User: I have two sequences to work from. The target is a Dot/Icm secretion system substrate from *Legionella*, possibly one domain of it: MATSSNEFAALVNQLHKSPNDPAIKAAVVQHLPKVLALAQDNPMALYHLAHIYPPNSSQYKQTMRQSANLGCTNAMLVMCQILAKTDDVNDLRKAVHYLGMIQRSNDSYIIGQAKKLVTEYPLLARTMREHAQPRLYHNNNIHQFFTRQPEKEVNSKYIDAAACKI
The binder is a nanobody, and this starting design is the first parent sequence: EVQLQESGGGLVQAGGSLRLSCAASGSISDALYTGWYRQAPGKQREVVAVISSTDLIYYVDSVKGRFTISRDNAKNTVYLQMNSLKPEDTAVYYCNVNFVSGGPTTEWGKGTLVTVSS

Here is the predicted structure of the unmutated complex.
């Protein structure tokens, strides 16, 4: 089950690198029924299936949101990326909510990626500071936001096919 | 919730053509993929063709170059154009629609019989 999802992730990565290769396209489509069956119980399978939809589509966003809400840290990061690109205050607040989920997950690789995202998007960073501290802390909020949980032994499981916790 | 109705099957001589249609009772534009499958007597159902929401297409080797899958989202219909038909294409043909939103689901049609005489 996890092995089948990892095989599909590899195909999706190959499709990203070579989007017009007919053999890779066919292999991806051939594997869809197996991965759809896994998605019943596996938020990482949902994360990978989302990439079959066009990146800006409502279906991509809906599937990615479902995966994130079921505990997939990769999907949580994608939701942050999507929401951070808007100037809408409600979207930015939702992005900060997903940052909190990422921080609580103890997924050190995705936490690292989230820190990079916050430095890239000033409105997200401002919203995060306002959420975490009303008005008194401006320059340390990024670091403190991501380091305030008690330490846990956390191993990054995979770079390309990190397992989502259920 | 989405119901599927296949049509276009029938009896045809070898070398002939048929066009199958699969009409959905609701939108298929949100489907992850749709497909055509067939089951010959005494055999397991096998994939014939699949088309994803982004028009990625797969055909089983035995039909490549002869069959074409397409869809019309405005009509909520999936098509299978079958040319150069052979007796071994004789089967009940089924369509399906596969969704991910709200949890993974698959909806199947009831099938349409295709008979290819030699």
């Amino acid at each position: 089950m996890a092995t089948s999802s990892n095989e599909f992730a590899a195909l999706v990565n190959q499709l990203h690198k070579s989007p017009n290769d007919p053999a890779i396209k066919a292999a991806v489509v051939q594997h869809l029924p197996k991965v759809l069956a896994l998605a019943q119980d596996n938020p990482m399978a949902l994360y990978h299936l989302a990439h079959i939809y066009p990146p800006n589509s409502s279906q991509y966003k809906q599937t990615m949101r479902q995966s994130a809400n079921l505990g997939c840290t990769n999907a949580m990061l994608v939701m942050c990326q999507i929401l951070a690109k808007t100037d809408d205050v409600n979207d930015l607040r939702k992005a900060v909510h997903y940052l909190g989920m990422i921080q609580r997950s103890n997924d050190s690789y995705i936490i690292g990626q989230a820190k990079k995202l916050v430095t890239e998007y000033p409105l997200l960073a401002r919203t995060m500071r306002e959420h975490a501290q009303p008005r008194l802390y401006h320059n340390n909020n990024i670091h403190q936001f991501f380091t305030r949980q008690p330490e846990k032994e956390v191993n990054s499981k995979y770079i390309d096919a990190a397992a989502c916790k259920i | 919730e989405v119901q599927l109705q296949e049509s276009g099957g029938g009896l045809v001589q070898a070398g002939g053509s048929l066009r199958l249609s699969c009409a959905a009772s609701g939108s298929i534009s949100d489907a992850l993929y749709t497909g055509w499958y067939r089951q010959a007597p005494g055999k397991q159902r096998e994939v014939v063709a699949v088309i994803s929401s982004t028009d990625l297409i797969y055909y089983v080797d035995s039909v490549k170059g002869r069959f074409t899958i397409s869809r019309d989202n405005a009509k909520n219909t999936v098509y299978l154009q079958m040319n150069s038909l052979k007796p071994e294409d004789t089967a009940v043909y089924y369509c399906n629609v596969n969704f991910v939103s709200g949890g993974p689901t698959t909806e199947w049609g009831k099938g349409t019989l295709v008979t290819v005489s030699s």
Where does the binder sit?

Model: It sits on a mostly greasy helical surface of the target, with V29, L32, P33 and L36 at its centre. I52, Y53 and P54 lie along one side, and polar residues such as Q40, Q59, Q62 and Q66 surround the patch. All three CDR loops take part. Residues are numbered sequentially along each chain, not by an antibody scheme. The structures and binding effects we discuss are computational inferences, not laboratory observations.

User: The first candidate carries L32F, in CDR1. In the parent sequence, binder L32 packs against target L49, I52 and Y53. Does L32F weaken the interaction between the binder and the target?

Model: Yes, it is predicted to weaken the interaction by a large margin, so the parent sequence stays as it is. The model finds no reliable placement for F32, which leaves no new contacts to read. Phenylalanine is bulkier and more rigid than leucine, so a poor fit is a reasonable inference, though not one the contacts can confirm.

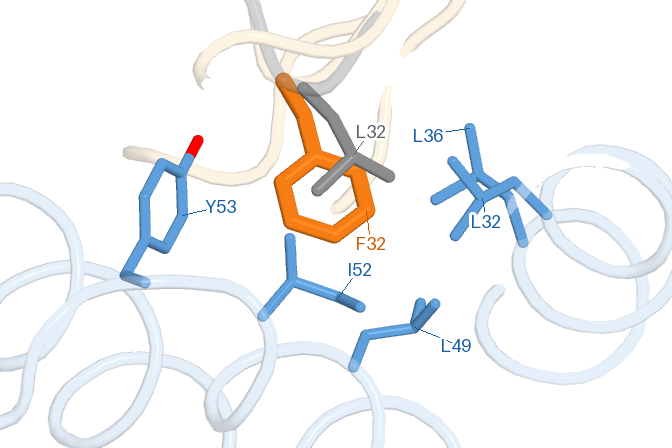
Close-up of L32F, with the old side chain in gray, the new one in orange and target residues L32, L36, L49, I52 and Y53 in blue. Each close-up shows one of several predicted models, with close polar atoms joined by dashes; the text counts only contacts that most of the models share.

User: Next is L56Y, in CDR2. Binder L56 packs on target K25 and V29. True or false: L56Y makes the binder a weaker binder of the target?

Model: True, it is predicted to become much weaker, and the parent sequence keeps L56. Again the model gives no trustworthy position for the new side chain. Tyrosine is larger than leucine and brings a polar hydroxyl, either of which may suit this spot poorly.

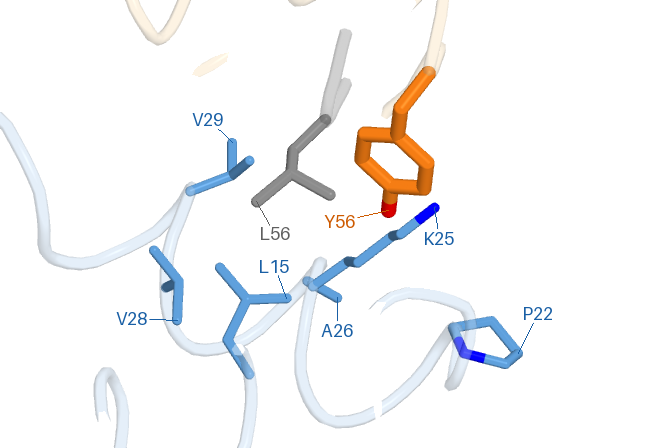
Close-up of L56Y with target residues including K25, V28 and V29.

User: Now S52T, also in CDR2. Binder S52 makes only marginal contact with target V29, L32 and I52. Statement: S52T would impair recognition of the target. True?

Model: Not true; recognition is predicted to improve, so T52 joins the parent sequence. T52 now packs against target I52. Elsewhere, binder Y58 gains a hydrogen bond to target Q30, while binder L56 loses its packing on V29. Threonine keeps serine's hydroxyl and adds a methyl group, and that small nonpolar addition probably suits the greasy isoleucine.

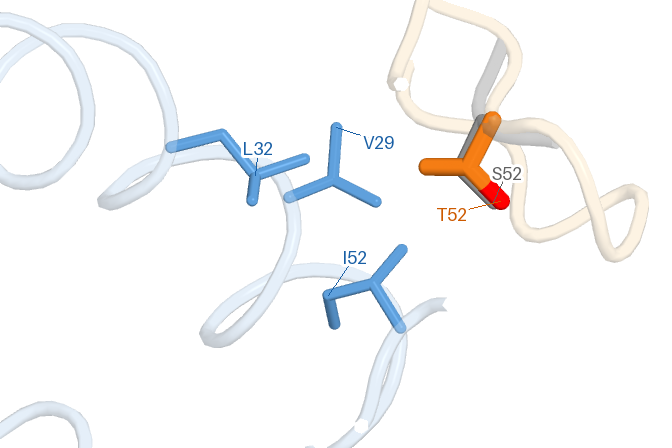
Close-up of S52T beside target residues V29, L32 and I52.

User: L32F comes up again, this time in the parent sequence with T52. Binder L32 still packs on target L49, I52 and Y53. If we introduced L32F here, should we expect the binder to improve?

Model: No, expect a large predicted decline; the parent sequence keeps L32. This time the ring is placed, and it packs on the same three residues plus target L32. The losses are nearby: binder D30 gives up its backbone hydrogen bond to Y53 and its hydrogen bond to Q59, and T52 no longer packs on I52. The larger aromatic side chain may be accommodated only at its neighbours' expense.

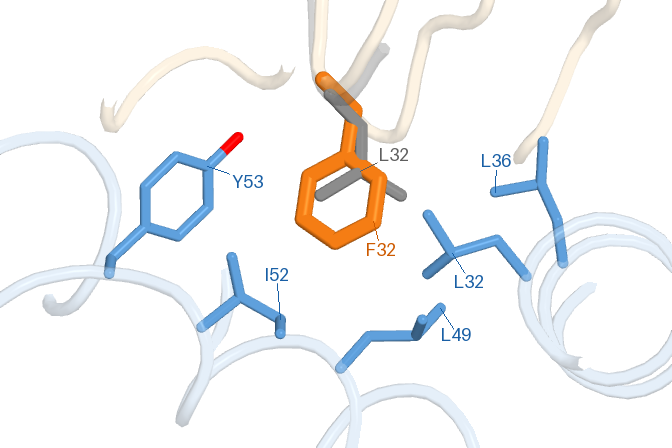
Close-up of L32F in the T52 background, beside target residues L32, L36, L49, I52 and Y53.

User: The next candidate is Y33M, one position along in CDR1. Binder Y33 packs on target L32, P33 and L36. Which better describes the Y33M variant: a stronger binder than the parent sequence, or a weaker one?

Model: A weaker one, by a large predicted margin, so Y33 remains. M33 touches the same three target residues, so its own contacts don't explain the drop. Around it, D30 loses its hydrogen bond to Q59, T52 its packing on I52, and Y58 its hydrogen bond to Q30, despite new packing by L56 on V29 and by P104 on L46. One plausible factor is that methionine lacks tyrosine's flat aromatic ring.

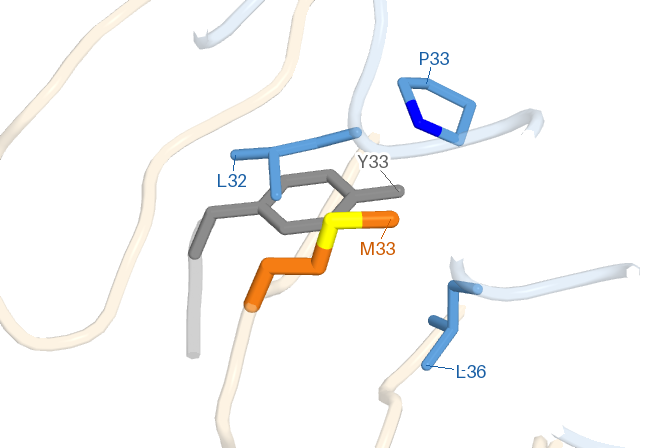
Close-up of Y33M beside target residues L32, P33 and L36.

User: Then A31F, still in CDR1. Binder A31 is only marginally in contact with target Y53. State whether A31F is favourable or unfavourable for binding.

Model: Neither; it is predicted to be neutral, and the parent sequence keeps A31. Even as phenylalanine, the residue stays at the margin of Y53. Binder V100 gains packing on target L36, while binder S53 loses its packing on Y53. A side chain that scarcely meets the target has little chance to help or harm, even when it is much larger.

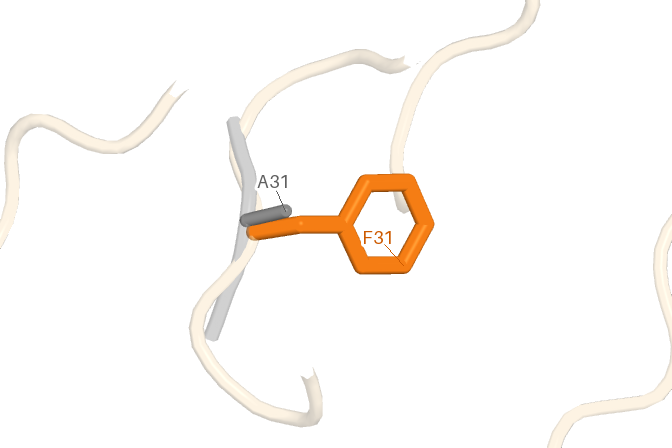
Close-up of A31F, with no target residue close enough to be drawn.

User: Back to position 33, with Y33L. The tyrosine's contacts are still target L32, P33 and L36. Does Y33L weaken the interaction?

Model: Yes, it is predicted to weaken it, and the parent sequence is unchanged. L33 keeps all three contacts, and both T52 and L56 gain packing on target V29. Against that, D30 loses both its backbone hydrogen bond to Y53 and its hydrogen bond to Q59, and T52 leaves I52. As with methionine, greasy contact alone doesn't seem to replace an aromatic, partly polar side chain.

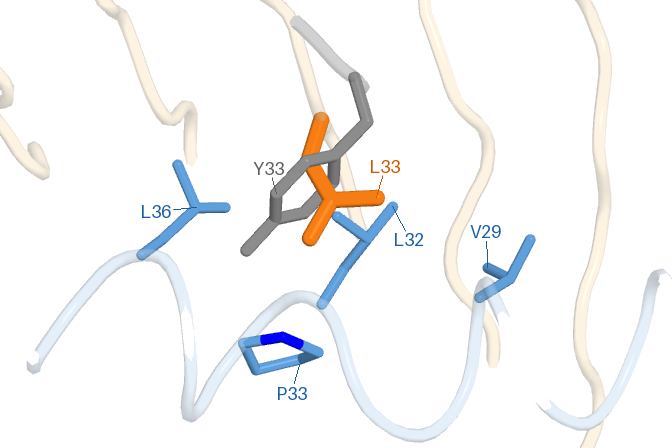
Close-up of Y33L beside target residues V29, L32, P33 and L36.

User: Y33I places a branched side chain at the same position, against the same parent contacts with target L32, P33 and L36. True or false: Y33I makes the binder a weaker binder of the target?

Model: True, it is predicted to be far weaker, so Y33 stays. The model doesn't arrive at a dependable pose, so there is no contact-level explanation. The result is at least consistent with a need for the aromatic ring.

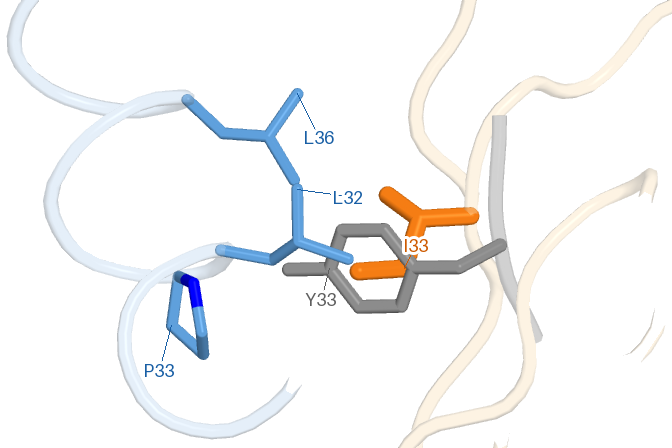
Close-up of Y33I beside target residues L32, P33 and L36.

User: In CDR2, T54M is next. The side chain of binder T54 hydrogen-bonds to the backbone of target I52, and the residue packs on target Y53 and P54. Statement: T54M would impair recognition of the target. True?

Model: True, recognition is predicted to be heavily impaired, and T54 is kept. M54 still packs on Y53 and P54, but the hydrogen bond to I52 is gone. Other contacts go too: binder S53 with Y53, Y58 with Q30, and P104 with L36. Methionine's long, flexible side chain may be a poor match here; whether the lost hydrogen bond matters can't be settled from this candidate.

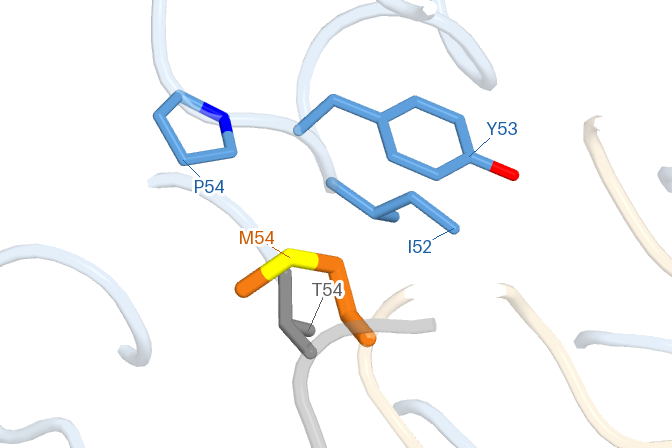
Close-up of T54M beside target residues I52, Y53 and P54.

User: L56Q revisits another CDR2 position. In the current parent sequence, binder L56 packs on target K25. If we introduced L56Q, should we expect the binder to improve?

Model: No, expect a large predicted decline; L56 stays. The whole binder shifts on the target, and Q56 ends up only at the edge of V29. T52 loses its packing on I52, and S53 and T54 lose theirs on Y53. Glutamine is polar where leucine is greasy, which probably makes it a weak anchor beside V29.

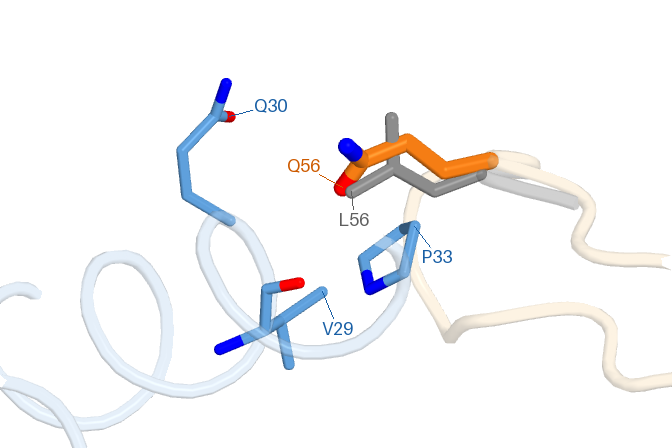
Close-up of L56Q, with the old binder laid onto the new pose, beside target residues V29, Q30 and P33.

User: Y33V is the next mutation in CDR1, again replacing a tyrosine that packs on target L32, P33 and L36. Which better describes it: a stronger binder than the parent sequence, or a weaker one?

Model: A weaker one, according to the prediction, so the parent sequence holds. V33 reaches only target L32. Binder S101 gains packing on Y53 and Q59 and a backbone hydrogen bond to Y53, but P104 loses L36. Valine is much smaller than tyrosine, so it likely covers too little of this surface.

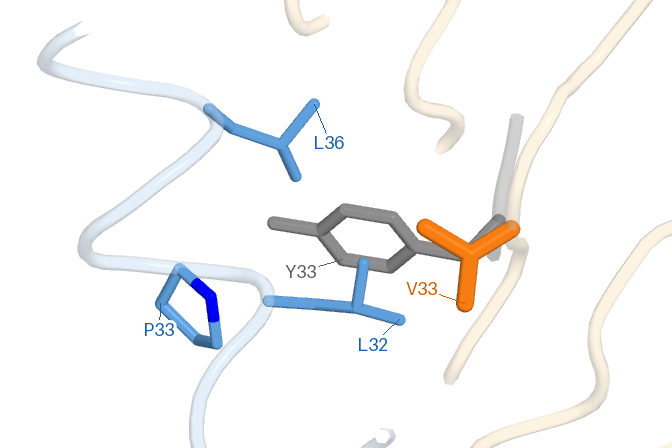
Close-up of Y33V beside target residues L32, P33 and L36.

User: T54V returns to CDR2. Binder T54 still has its side-chain hydrogen bond to the backbone of target I52 and its packing on Y53 and P54. State whether T54V is favourable or unfavourable for binding.

Model: Favourable, by prediction, and V54 enters the parent sequence beside T52. The pose shifts, and V54 packs on target I52 and Y53 without the old hydrogen bond. D30 exchanges its bonds to Y53 and Q59 for one to S58, Y33 gains a hydrogen bond to Q40, and binder L32 moves from I52 towards Q59. Valine is about threonine's size but fully nonpolar, which probably suits I52 and Y53. That hydrogen bond therefore looks dispensable.

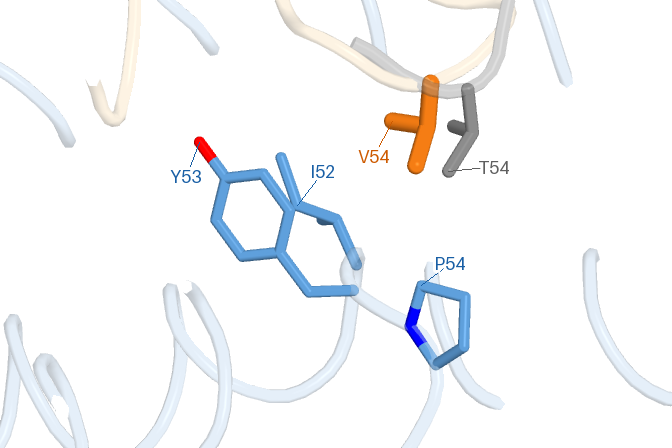
Close-up of T54V beside target residues I52, Y53 and P54.

User: Now Y58F, in CDR2. Binder Y58 packs on target V29 and P33. Does Y58F weaken the interaction?

Model: No, the interaction is predicted to be essentially unaffected, and the parent sequence keeps Y58. F58 holds V29 and P33 and adds Q30, while A31 gains a backbone hydrogen bond to Q59. The mutation removes only a hydroxyl, so the aromatic ring appears to do most of the work here.

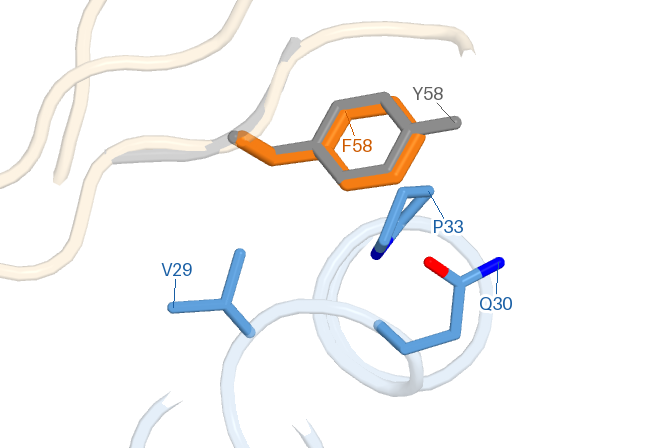
Close-up of Y58F beside target residues V29, Q30 and P33.

User: L32Y tests CDR1 once more. In the current parent sequence, binder L32 makes a backbone hydrogen bond to target Y53 and packs on Y53 and Q59. True or false: L32Y makes the binder a weaker binder of the target?

Model: True, it is predicted to become much weaker, so L32 remains. Y32 packs only on Y53, and its backbone hydrogen bond is lost. So are S29's backbone hydrogen bond to Q59 and D30's hydrogen bond to S58. New packing by Y58 on Q30 and S101 on T63 doesn't compensate. As with phenylalanine, the aromatic side chain is probably too bulky here.

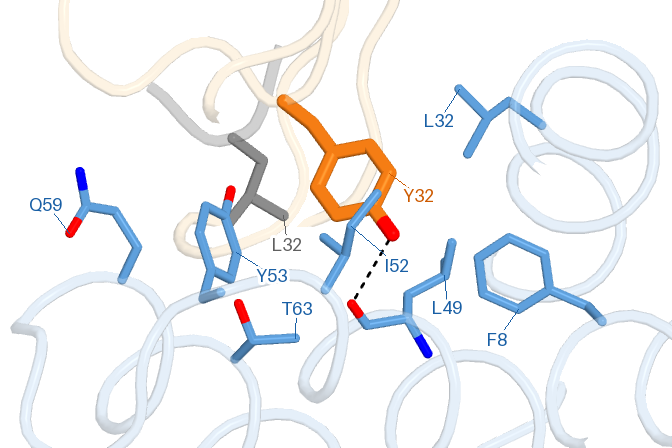
Close-up of L32Y with target residues including I52, Y53, Q59 and T63.

User: S101P is in CDR3. Binder S101 only grazes target Q62. Statement: S101P would impair recognition of the target. True?

Model: Not true; recognition is predicted to improve, and P101 is carried forward. P101 packs on target Q62, T63 and Q66. A31 also gains a backbone hydrogen bond to Q59, T52 packs on target L32, and V100 packs on Q59. Proline offers more nonpolar surface than serine, which probably helps it make these contacts.

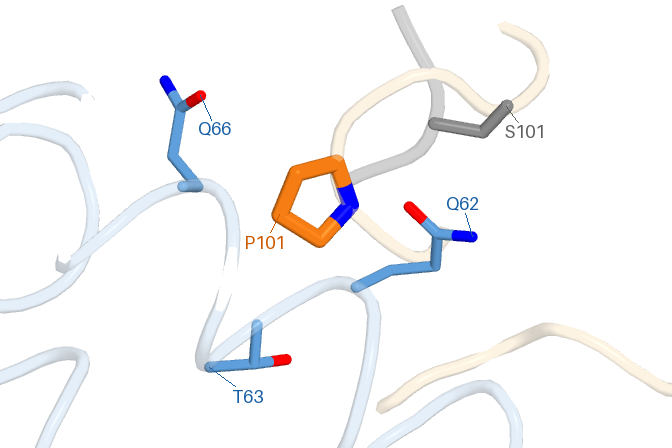
Close-up of S101P beside target residues Q62, T63 and Q66.

User: Which design comes out best overall?

Model: The one combining S52T, T54V and S101P, which is predicted to bind far better than the starting design. Its sequence is: EVQLQESGGGLVQAGGSLRLSCAASGSISDALYTGWYRQAPGKQREVVAVITSVDLIYYVDSVKGRFTISRDNAKNTVYLQMNSLKPEDTAVYYCNVNFVPGGPTTEWGKGTLVTVSS

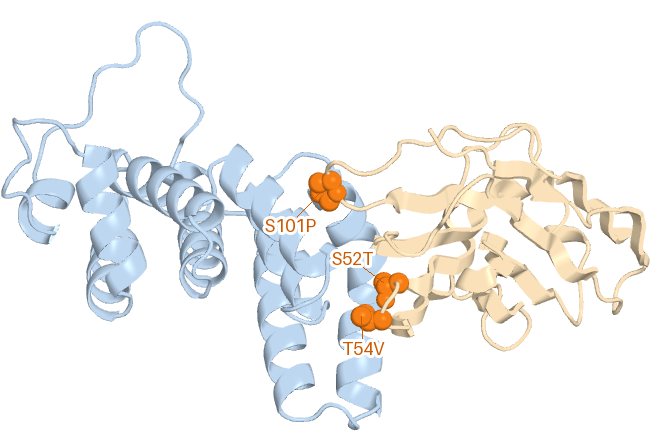
The whole final complex, with the target in pale blue, the binder in pale orange and the side chains that differ from the start as orange spheres.

User: So what does this target want from a binder?

Model: The predictions favor nonpolar side chains of the right size over the greasy patch. In CDR1, they favor leucine at 32, where phenylalanine and tyrosine both cost heavily, and tyrosine at 33, where methionine, leucine, isoleucine and valine all fall short. Position 31 tolerates alanine or phenylalanine about equally.

In CDR2, threonine is preferred to serine at 52, facing I52. Position 54 favors a compact, branched side chain: valine over threonine, with methionine far behind. Position 56 favors leucine over bulky tyrosine or polar glutamine. Position 58 seems to need an aromatic ring, with or without the hydroxyl, although no non-aromatic residue is tried there.

In CDR3, proline at 101 is preferred to serine beside Q62, T63 and Q66. The things to avoid are extra bulk at 32, loss of the tyrosine at 33, a long flexible chain at 54 and a polar one at 56. Keeping a residue's own contacts is also no guarantee: several weaker candidates do so while neighbouring contacts disappear. All of this remains a set of predictions until binding is measured.